Q: The target is peptide methionine sulfoxide reductase MsrA 1: MELKIGSTEAPMEKATFGAGCFWGVEAAFRKVKGVVSTSVGYMGGHFPNPCYLDVLSRITGHAEVVQIEYDPQLVSYEDLLAVFWDIHDPTTLNRQGPDKGEQYRSVIFFHNEQQAEAAQQSKAKVQVSGRFELDIVTEIKHKSEYYLATEEHQQYFEKQAKR

The starting binder is: RSRMEELKEEVREILRRFMEREGEIDEETLRKMLRELVMIAMQMPEEERSAFKDFLEDQGIDKYHDMSKEELRELIRKVARFLLKQ

Co-folded model of the target and the binder:
């Protein structure tokens, strides 16, 4: 069987998560084998074309998010969800630790119905596991327009480590 | 030296560049300097970050896009002073 050049063989998939400050969230996901690329940005609000200071001012409705491109043959969406639950406190509404504001909320932006079902089942499983003492408040919403943060935010900790 | 003192030294470096040519700095560069200061602040410990965000709200940061060059200069001075007091 001949391979097609530029074929649909193993197309990359996308996932989008908010779990607090996107600098650390991006760093965590970039360690996962099968994650091909990442970027950080804003999603879920009503304010168009936000800059970082707009979002920091808590008026936009946007979450800070990491968008992940991954190879589904190397890592599953369920594996990414496991990482998501490991890296933050999903029990605090519109906050992540000391970082207060809607932009730091726990949120899963699903890209398709399979992701929606997986996210809901994963949240239910974590809720009943006893792993967290408080209720899981993570929002599960359909993806919306993704606003890319400026380049100085991308791979922030990796760039700092190289200096 | 502590991580906090390293961050403060970064603030001092930005402030020094700002003070050397304060009246000559164009708007784009002023906005870049402010963004740099904010990014330094967001690396600080949780209590300092929370206080900084409250401070920004008090300065009317929601009107950032409409600030004049002189308003931006004043904000840079206030932000740098706030961060150096931490």
């Amino acid at each position: 069987m001949e391979l097609k050049i530029g074929s649909t063989e193993a197309p990359m998939e996308k996932a989008t998560f908010g779990a607090g400050c996107f600098w650390g969230v991006e760093a965590a996901f970039r360690k996962v084998k099968g994650v091909v690329s990442t970027s950080v940005g804003y999603m879920g609000g009503h304010f168009p074309n936000p800059c970082y200071l707009d979002v920091l001012s808590r008026i936009t409705g946007h979450a800070e998010v990491v968008q992940i491109e991954y190879d589904p043959q190397l890592v599953s969406y369920e594996d990414l969800l496991a990482v998501f639950w490991d890296i933050h406190d999903p029990t605090t509404l519109n906050r992540q630790g000391p970082d207060k504001g809607e932009q730091y909320r726990s949120v899963i932006f699903f890209h398709n119905e399979q992701q929606a079902e997986a996210a809901q089942q994963s949240k239910a499983k974590v809720q009943v596991s006893g792993r967290f003492e408080l209720d899981i408040v993570t929002e599960i919403k359909h993806k919306s327009e993704y606003y890319l943060a400026t380049e100085e935010h991308q791979q922030y900790f990796e760039k700092q480590a190289k200096r | 030296r502590s991580r906090m003192e390293e961050l403060k030294e970064e603030v001092r470096e930005i402030l020094r560049r700002f003070m050397e040519r304060e009246g000559e700095i164009d708007e784009e560069t002023l906005r870049k300097m402010l963004r740099e200061l904010v990014m330094i602040a967001m690396q600080m410990p949780e209590e300092e970050r929370s206080a900084f965000k409250d401070f920004l709200e008090d300065q009317g940061i929601d009107k950032y896009h409409d600030m004049s060059k002189e308003e931006l200069r004043e904000l840079i001075r206030k932000v740098a002073r706030f961060l150096l007091k931490q």

All structures and outcomes here are computed predictions, and none is a measurement. What do p.Ile61Val and p.Asp62Lys do together in a binder loop?

A: They are expected to enhance affinity greatly, and this design becomes the parent sequence. Binder Ile61 and Asp62 rest against target Ser57 and Ile59, respectively, whereas their replacements only graze the surface. Elsewhere, binder Leu56 gains contact with target Leu53 and Leu56, and binder Lys63 with target Phe47, although binder Val38 leaves target Leu53 and binder His65 loses its hydrogen bond to target Asp54. The binder may be settling differently, but neither edit can be credited alone.

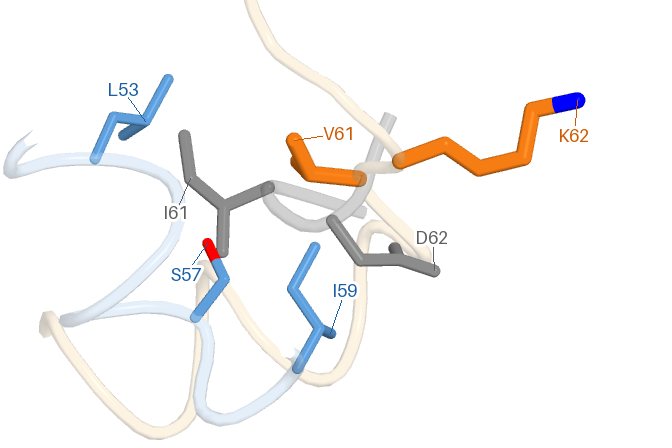
Edits p.Ile61Val and p.Asp62Lys, with old side chains gray, new ones orange, and target Leu53, Ser57 and Ile59 blue. Dashes in these pictures mark polar contacts in a single prediction; some don't hold up in repeat predictions, and the text doesn't count them.

Q: What about p.Leu56Gln in binder helix 3?

A: A large drop in affinity is expected. The binder's leucine lies against target Leu53 and Leu56, and with glutamine the binder cannot be placed reliably. A polar amide probably suits this hydrophobic patch poorly.

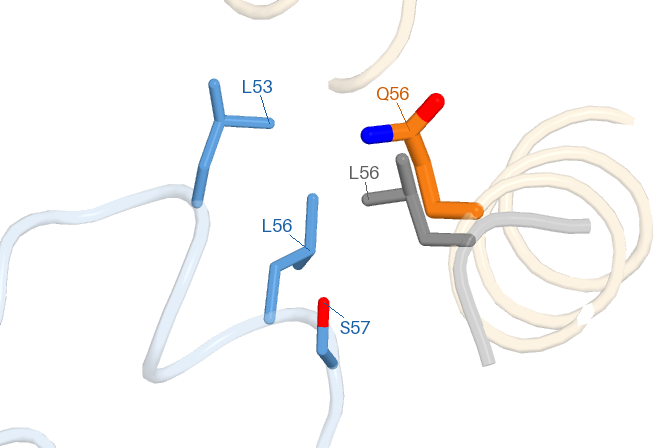
Edit p.Leu56Gln beside target Leu53, Leu56 and Ser57.

Q: How does p.Arg35His in helix 2 fare?

A: It is expected to reduce affinity. Arginine forms a salt bridge with target Glu152, while histidine touches that residue and hydrogen-bonds to it. The mostly neutral, rigid ring may fit less comfortably here.

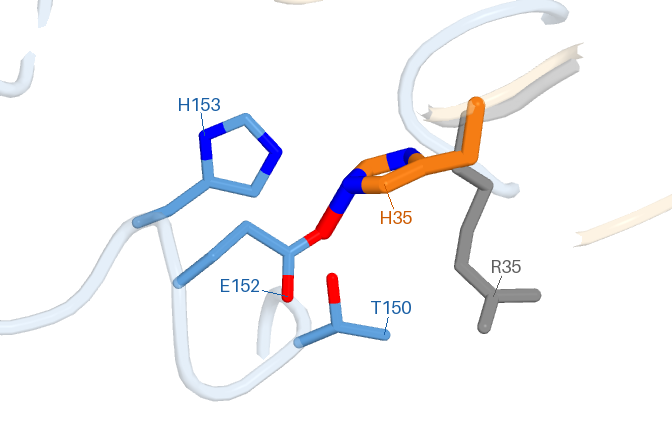
Edit p.Arg35His with target Thr150, Glu152 and His153.

Q: And p.Met39Asn in helix 2 with p.Leu56Ser?

A: The pair is predicted to reduce affinity sharply. In the parent sequence, Met39 nestles among target Trp23, Tyr52, Glu152, His153 and Tyr156, and binder Leu56 covers the target's two leucines. Shorter, polar side chains plausibly weaken both patches, but this design's placement is too uncertain to show new contacts.

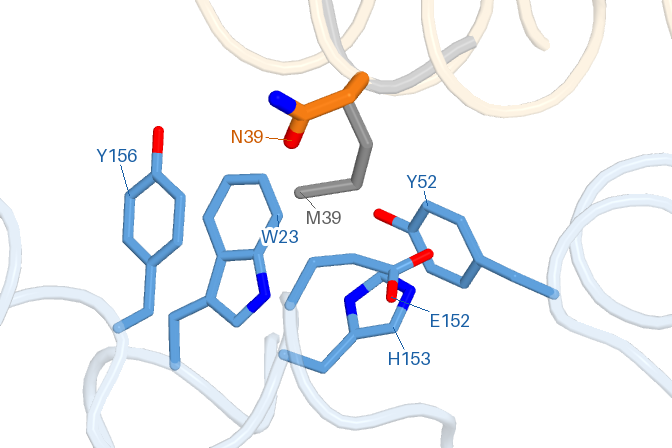
Edit p.Met39Asn, overlaid on the parent sequence's pose, with target Trp23, Tyr52, Glu152, His153 and Tyr156.

Q: What happens with p.Lys53Tyr in helix 3 and p.Tyr64Leu in the loop?

A: Expected affinity falls steeply. Binder Tyr53 hydrogen-bonds to target Asp99 and Tyr104, but lacks lysine's salt bridge to Asp99 and its contact with target Leu56. Binder Tyr64 lies against target Cys51 and Leu53 and makes a backbone hydrogen bond with target Asp54, whereas leucine only brushes that area. Either edit could be responsible.

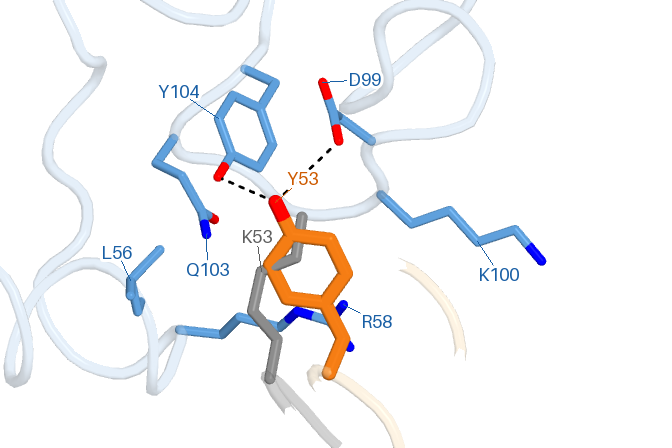
Edit p.Lys53Tyr near target Leu56, Arg58, Asp99 and Tyr104.

Q: What does p.Leu56Ser do alone?

A: It is expected to reduce affinity greatly, even with binder Met39 intact. As with glutamine, no dependable bound arrangement emerges, which suggests that target Leu53 and Leu56 need a nonpolar partner.

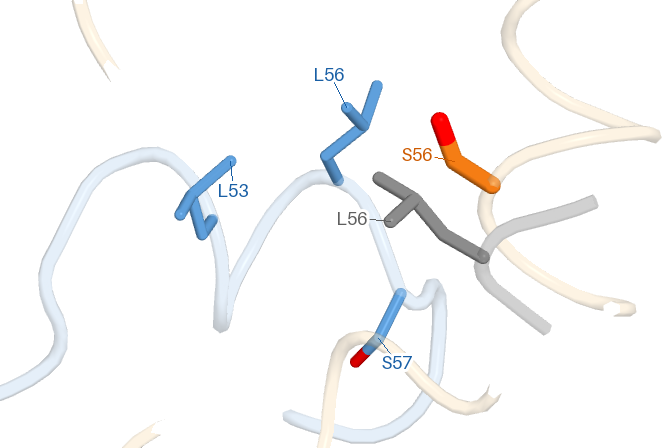
Edit p.Leu56Ser with target Leu53, Leu56 and Ser57.

Q: How about p.Arg3Leu in helix 1?

A: Predicted affinity is essentially unchanged, and the edit is not kept. Arginine only skims target Gln160 and leucine makes no consistent contact, so this position seems peripheral.

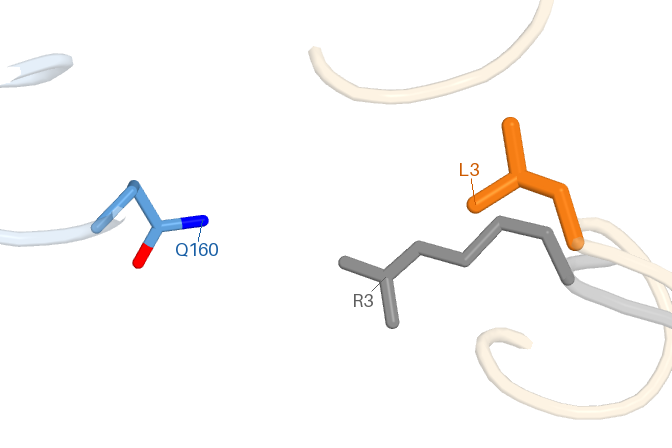
Edit p.Arg3Leu and target Gln160.

Q: What follows from p.Leu56Ile with p.Lys62Trp?

A: Much lower affinity is expected. Binder Leu56 sits on the target's leucine pair while binder Lys62 hardly reaches target Asp54 and Ile59, and the edited binder has no trustworthy placement. Isoleucine's branching could disturb the fit, but so could tryptophan's bulk.

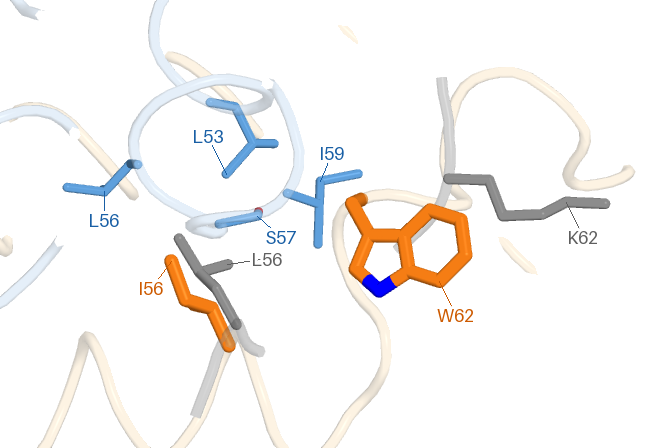
Edits p.Leu56Ile and p.Lys62Trp with target Leu53, Leu56, Ser57 and Ile59.

Q: And p.Arg35Asn?

A: This edit is expected to enhance affinity, and it joins the parent sequence. A hydrogen bond replaces the salt bridge to target Glu152. Binder Val38 also regains target Leu53, and binder Tyr64 adds contact with target Asp54 and a hydrogen bond to target Ser57. Since histidine also hydrogen-bonds to Glu152, asparagine's advantage may be its smaller size, which could let the binder seat better.

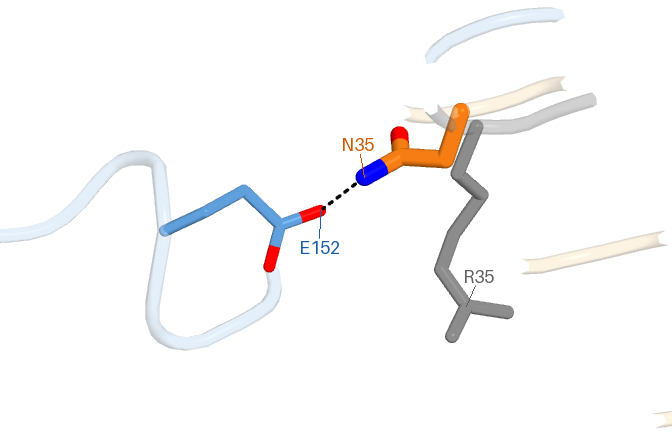
Edit p.Arg35Asn beside target Glu152.

Q: What does p.Val38Thr in helix 2 do?

A: It is predicted to reduce affinity substantially. Threonine touches target Tyr52 and Leu53 just as valine does, but binder Leu56 loses target Leu53, and binder Lys53 loses its hydrogen bond to target Tyr104. The two side chains have similar shapes, so burying a hydroxyl is a likely cost.

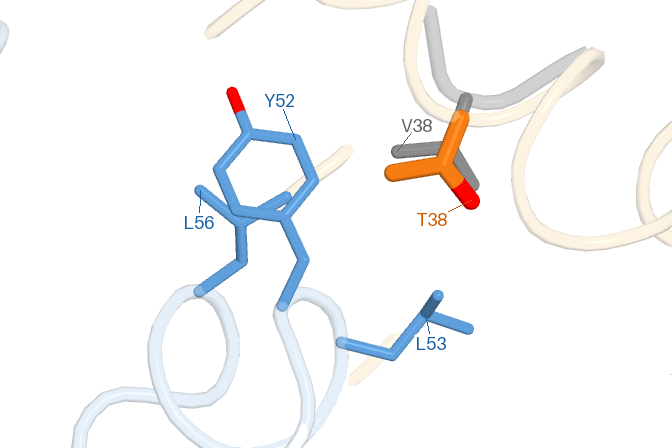
Edit p.Val38Thr with target Tyr52, Leu53 and Leu56.

Q: What about p.Met42Glu in helix 2 together with p.Lys53Leu?

A: A large reduction in affinity is expected. Binder Glu42 keeps methionine's contacts with target Trp23 and Tyr52 but loses target Leu56. Binder Leu53 still meets target Leu56 and Tyr104, without lysine's salt bridge to target Asp99 or hydrogen bond to Tyr104. This design alone cannot separate the two effects.

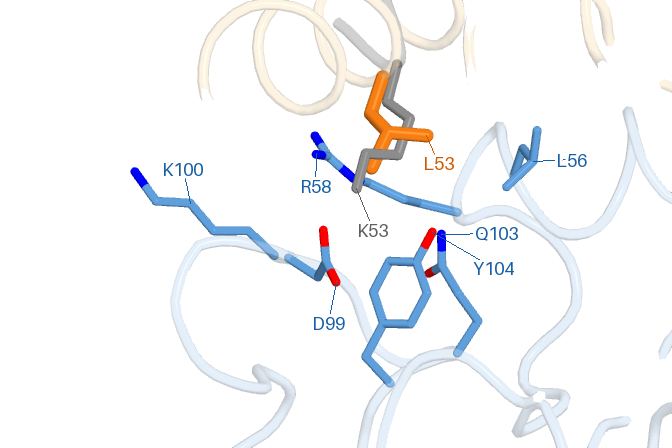
Edit p.Lys53Leu, one of the pair, with target Leu56, Asp99 and Tyr104.

Q: And p.Lys53Leu by itself?

A: Alone, it is expected to enhance affinity, and it enters the parent sequence. Leucine retains the packing against target Leu56 and Tyr104, which apparently matters more than lysine's polar bonds. That points to p.Met42Glu as the previous design's liability, probably because it puts a charge among hydrophobic residues.

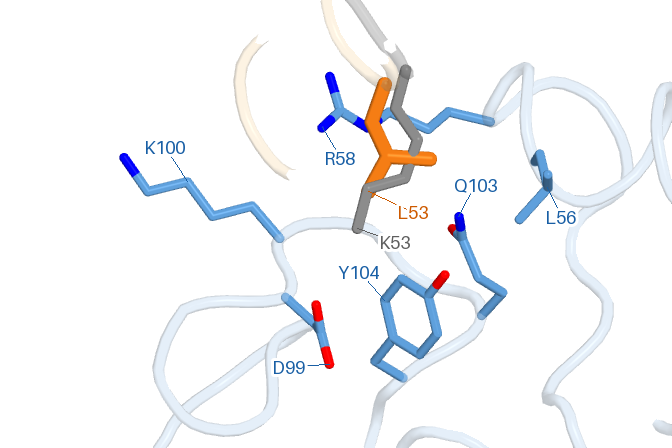
Edit p.Lys53Leu near target Leu56, Arg58, Asp99 and Tyr104.

Q: How do p.Glu57Asp in helix 3 and p.Tyr64His fare?

A: Together they are expected to reduce affinity. Binder Asp57 preserves the salt bridge to target Arg58. Binder His64 keeps the backbone hydrogen bond with target Asp54 and bonds to target Ser57, but loses target Cys51. That lost packing may matter, though neither edit is isolated.

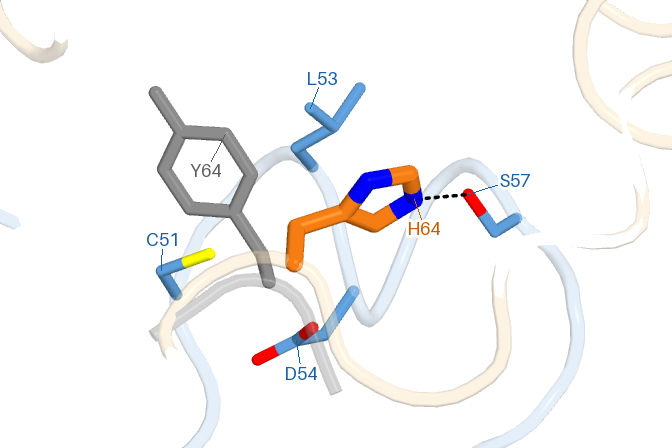
Edit p.Tyr64His with target Cys51, Leu53, Asp54 and Ser57.

Q: What is the effect of p.Leu53Asp in the binder?

A: Affinity is predicted to drop sharply. Aspartate gives up leucine's contacts with target Leu56 and Tyr104 and merely grazes target Arg58. Binder Met42 and Leu56 also lose some packing, and binder Asp54 loses its salt bridge to target Arg58. A short carboxylate probably covers this patch poorly and may be repelled by target Asp99.

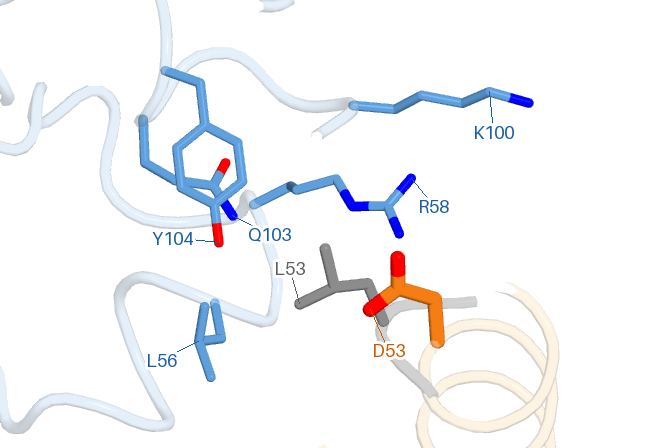
Edit p.Leu53Asp with target Leu56, Arg58 and Tyr104.

Q: And p.Lys62Pro in the loop?

A: Reduced affinity is expected. Lysine makes only glancing contact with target Phe47 and Ile59, and proline with target Asp54, so the contacts do not explain the result. Proline might constrain the loop unfavorably.

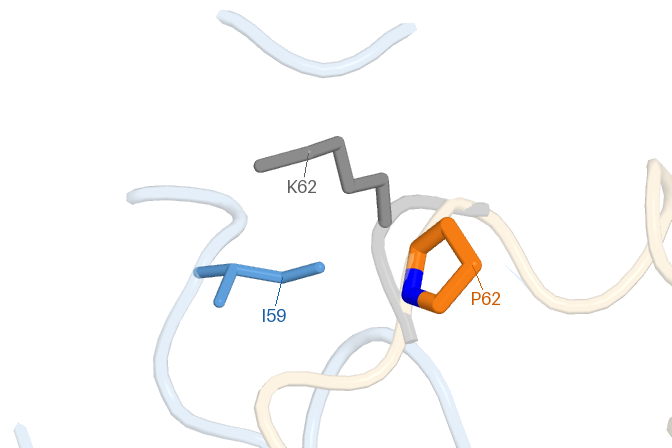
Edit p.Lys62Pro beside target Ile59.

Q: What do p.Glu57Tyr and p.Tyr64Leu do together?

A: They leave expected affinity about the same, and the parent sequence stays. Binder Tyr57 leans on target Arg58 in place of the salt bridge. Binder Leu64 keeps target Cys51 and the backbone hydrogen bond with target Asp54, but loses target Leu53. New links may compensate, including binder Ser50 to the backbone of target Pro98 and binder Asp54 to target Lys100.

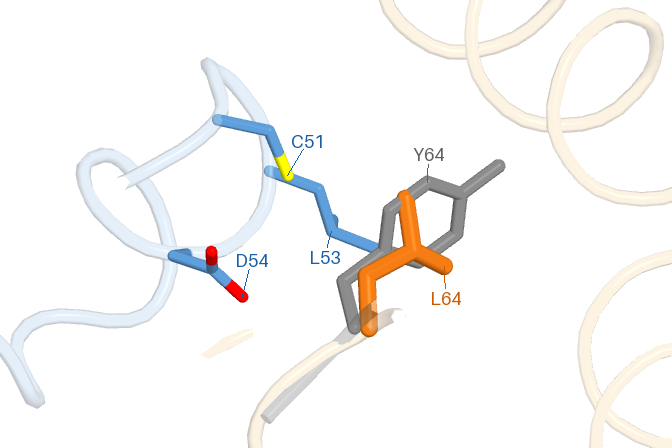
Edit p.Tyr64Leu with target Cys51, Leu53 and Asp54.

Q: How about p.Val38Tyr?

A: It is expected to reduce affinity. Tyrosine reaches target Leu56 as well as Tyr52 and Leu53, but binder Met42 loses target Tyr52 and binder Leu53 loses target Leu56. The larger ring seems to crowd its neighbors.

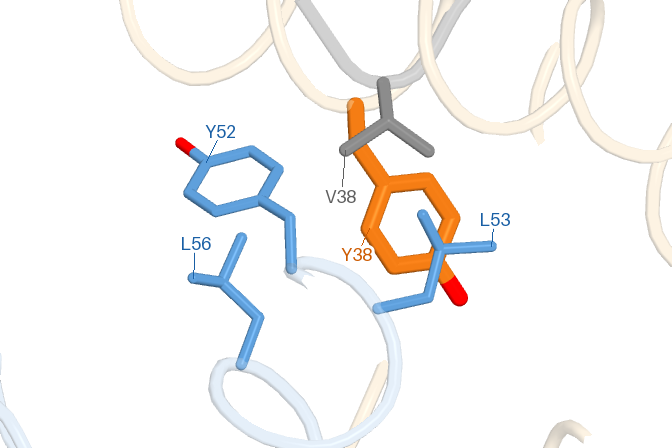
Edit p.Val38Tyr with target Tyr52, Leu53 and Leu56.

Q: Which design comes out best overall?

A: The one carrying p.Arg35Asn, p.Lys53Leu, p.Ile61Val and p.Asp62Lys, which together are expected to enhance affinity greatly over the start. Its interface is confidently predicted, and its sequence is: RSRMEELKEEVREILRRFMEREGEIDEETLRKMLNELVMIAMQMPEEERSAFLDFLEDQGVKKYHDMSKEELRELIRKVARFLLKQ

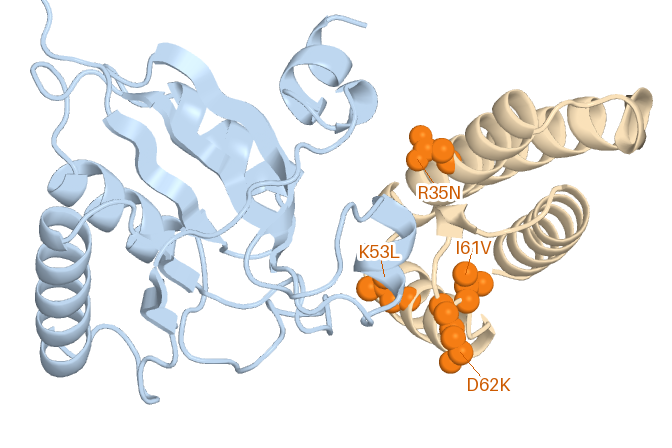
The whole final complex, with the target pale blue, the binder pale orange and side chains that differ from the start as orange spheres.

Q: What does this target want from a binder?

A: The predictions favor closely fitted nonpolar side chains over target Trp23, Tyr52, Leu53, Leu56 and Tyr104. On the binder, that means a small valine at 38, methionine at 42, and leucines at 53 and 56. Binder Met39 also packs extensively, though no edit isolates its contribution.

Around that core, they favor a compact asparagine at binder position 35, facing target Glu152, and the binder loop pair Val61 and Lys62. Binder Glu57 pairs with target Arg58 and binder Tyr64 covers target Cys51, Leu53 and Asp54, although tyrosine at 57 with leucine at 64 does about as well.

The predictions argue against polar replacements at binder positions 38 and 56, acidic ones at 42 and 53, a bulky ring at 38, histidine at 35 and proline at 62. They also suggest that a salt bridge is not always worth keeping, since the preferred residues at 35 and 53 each give one up.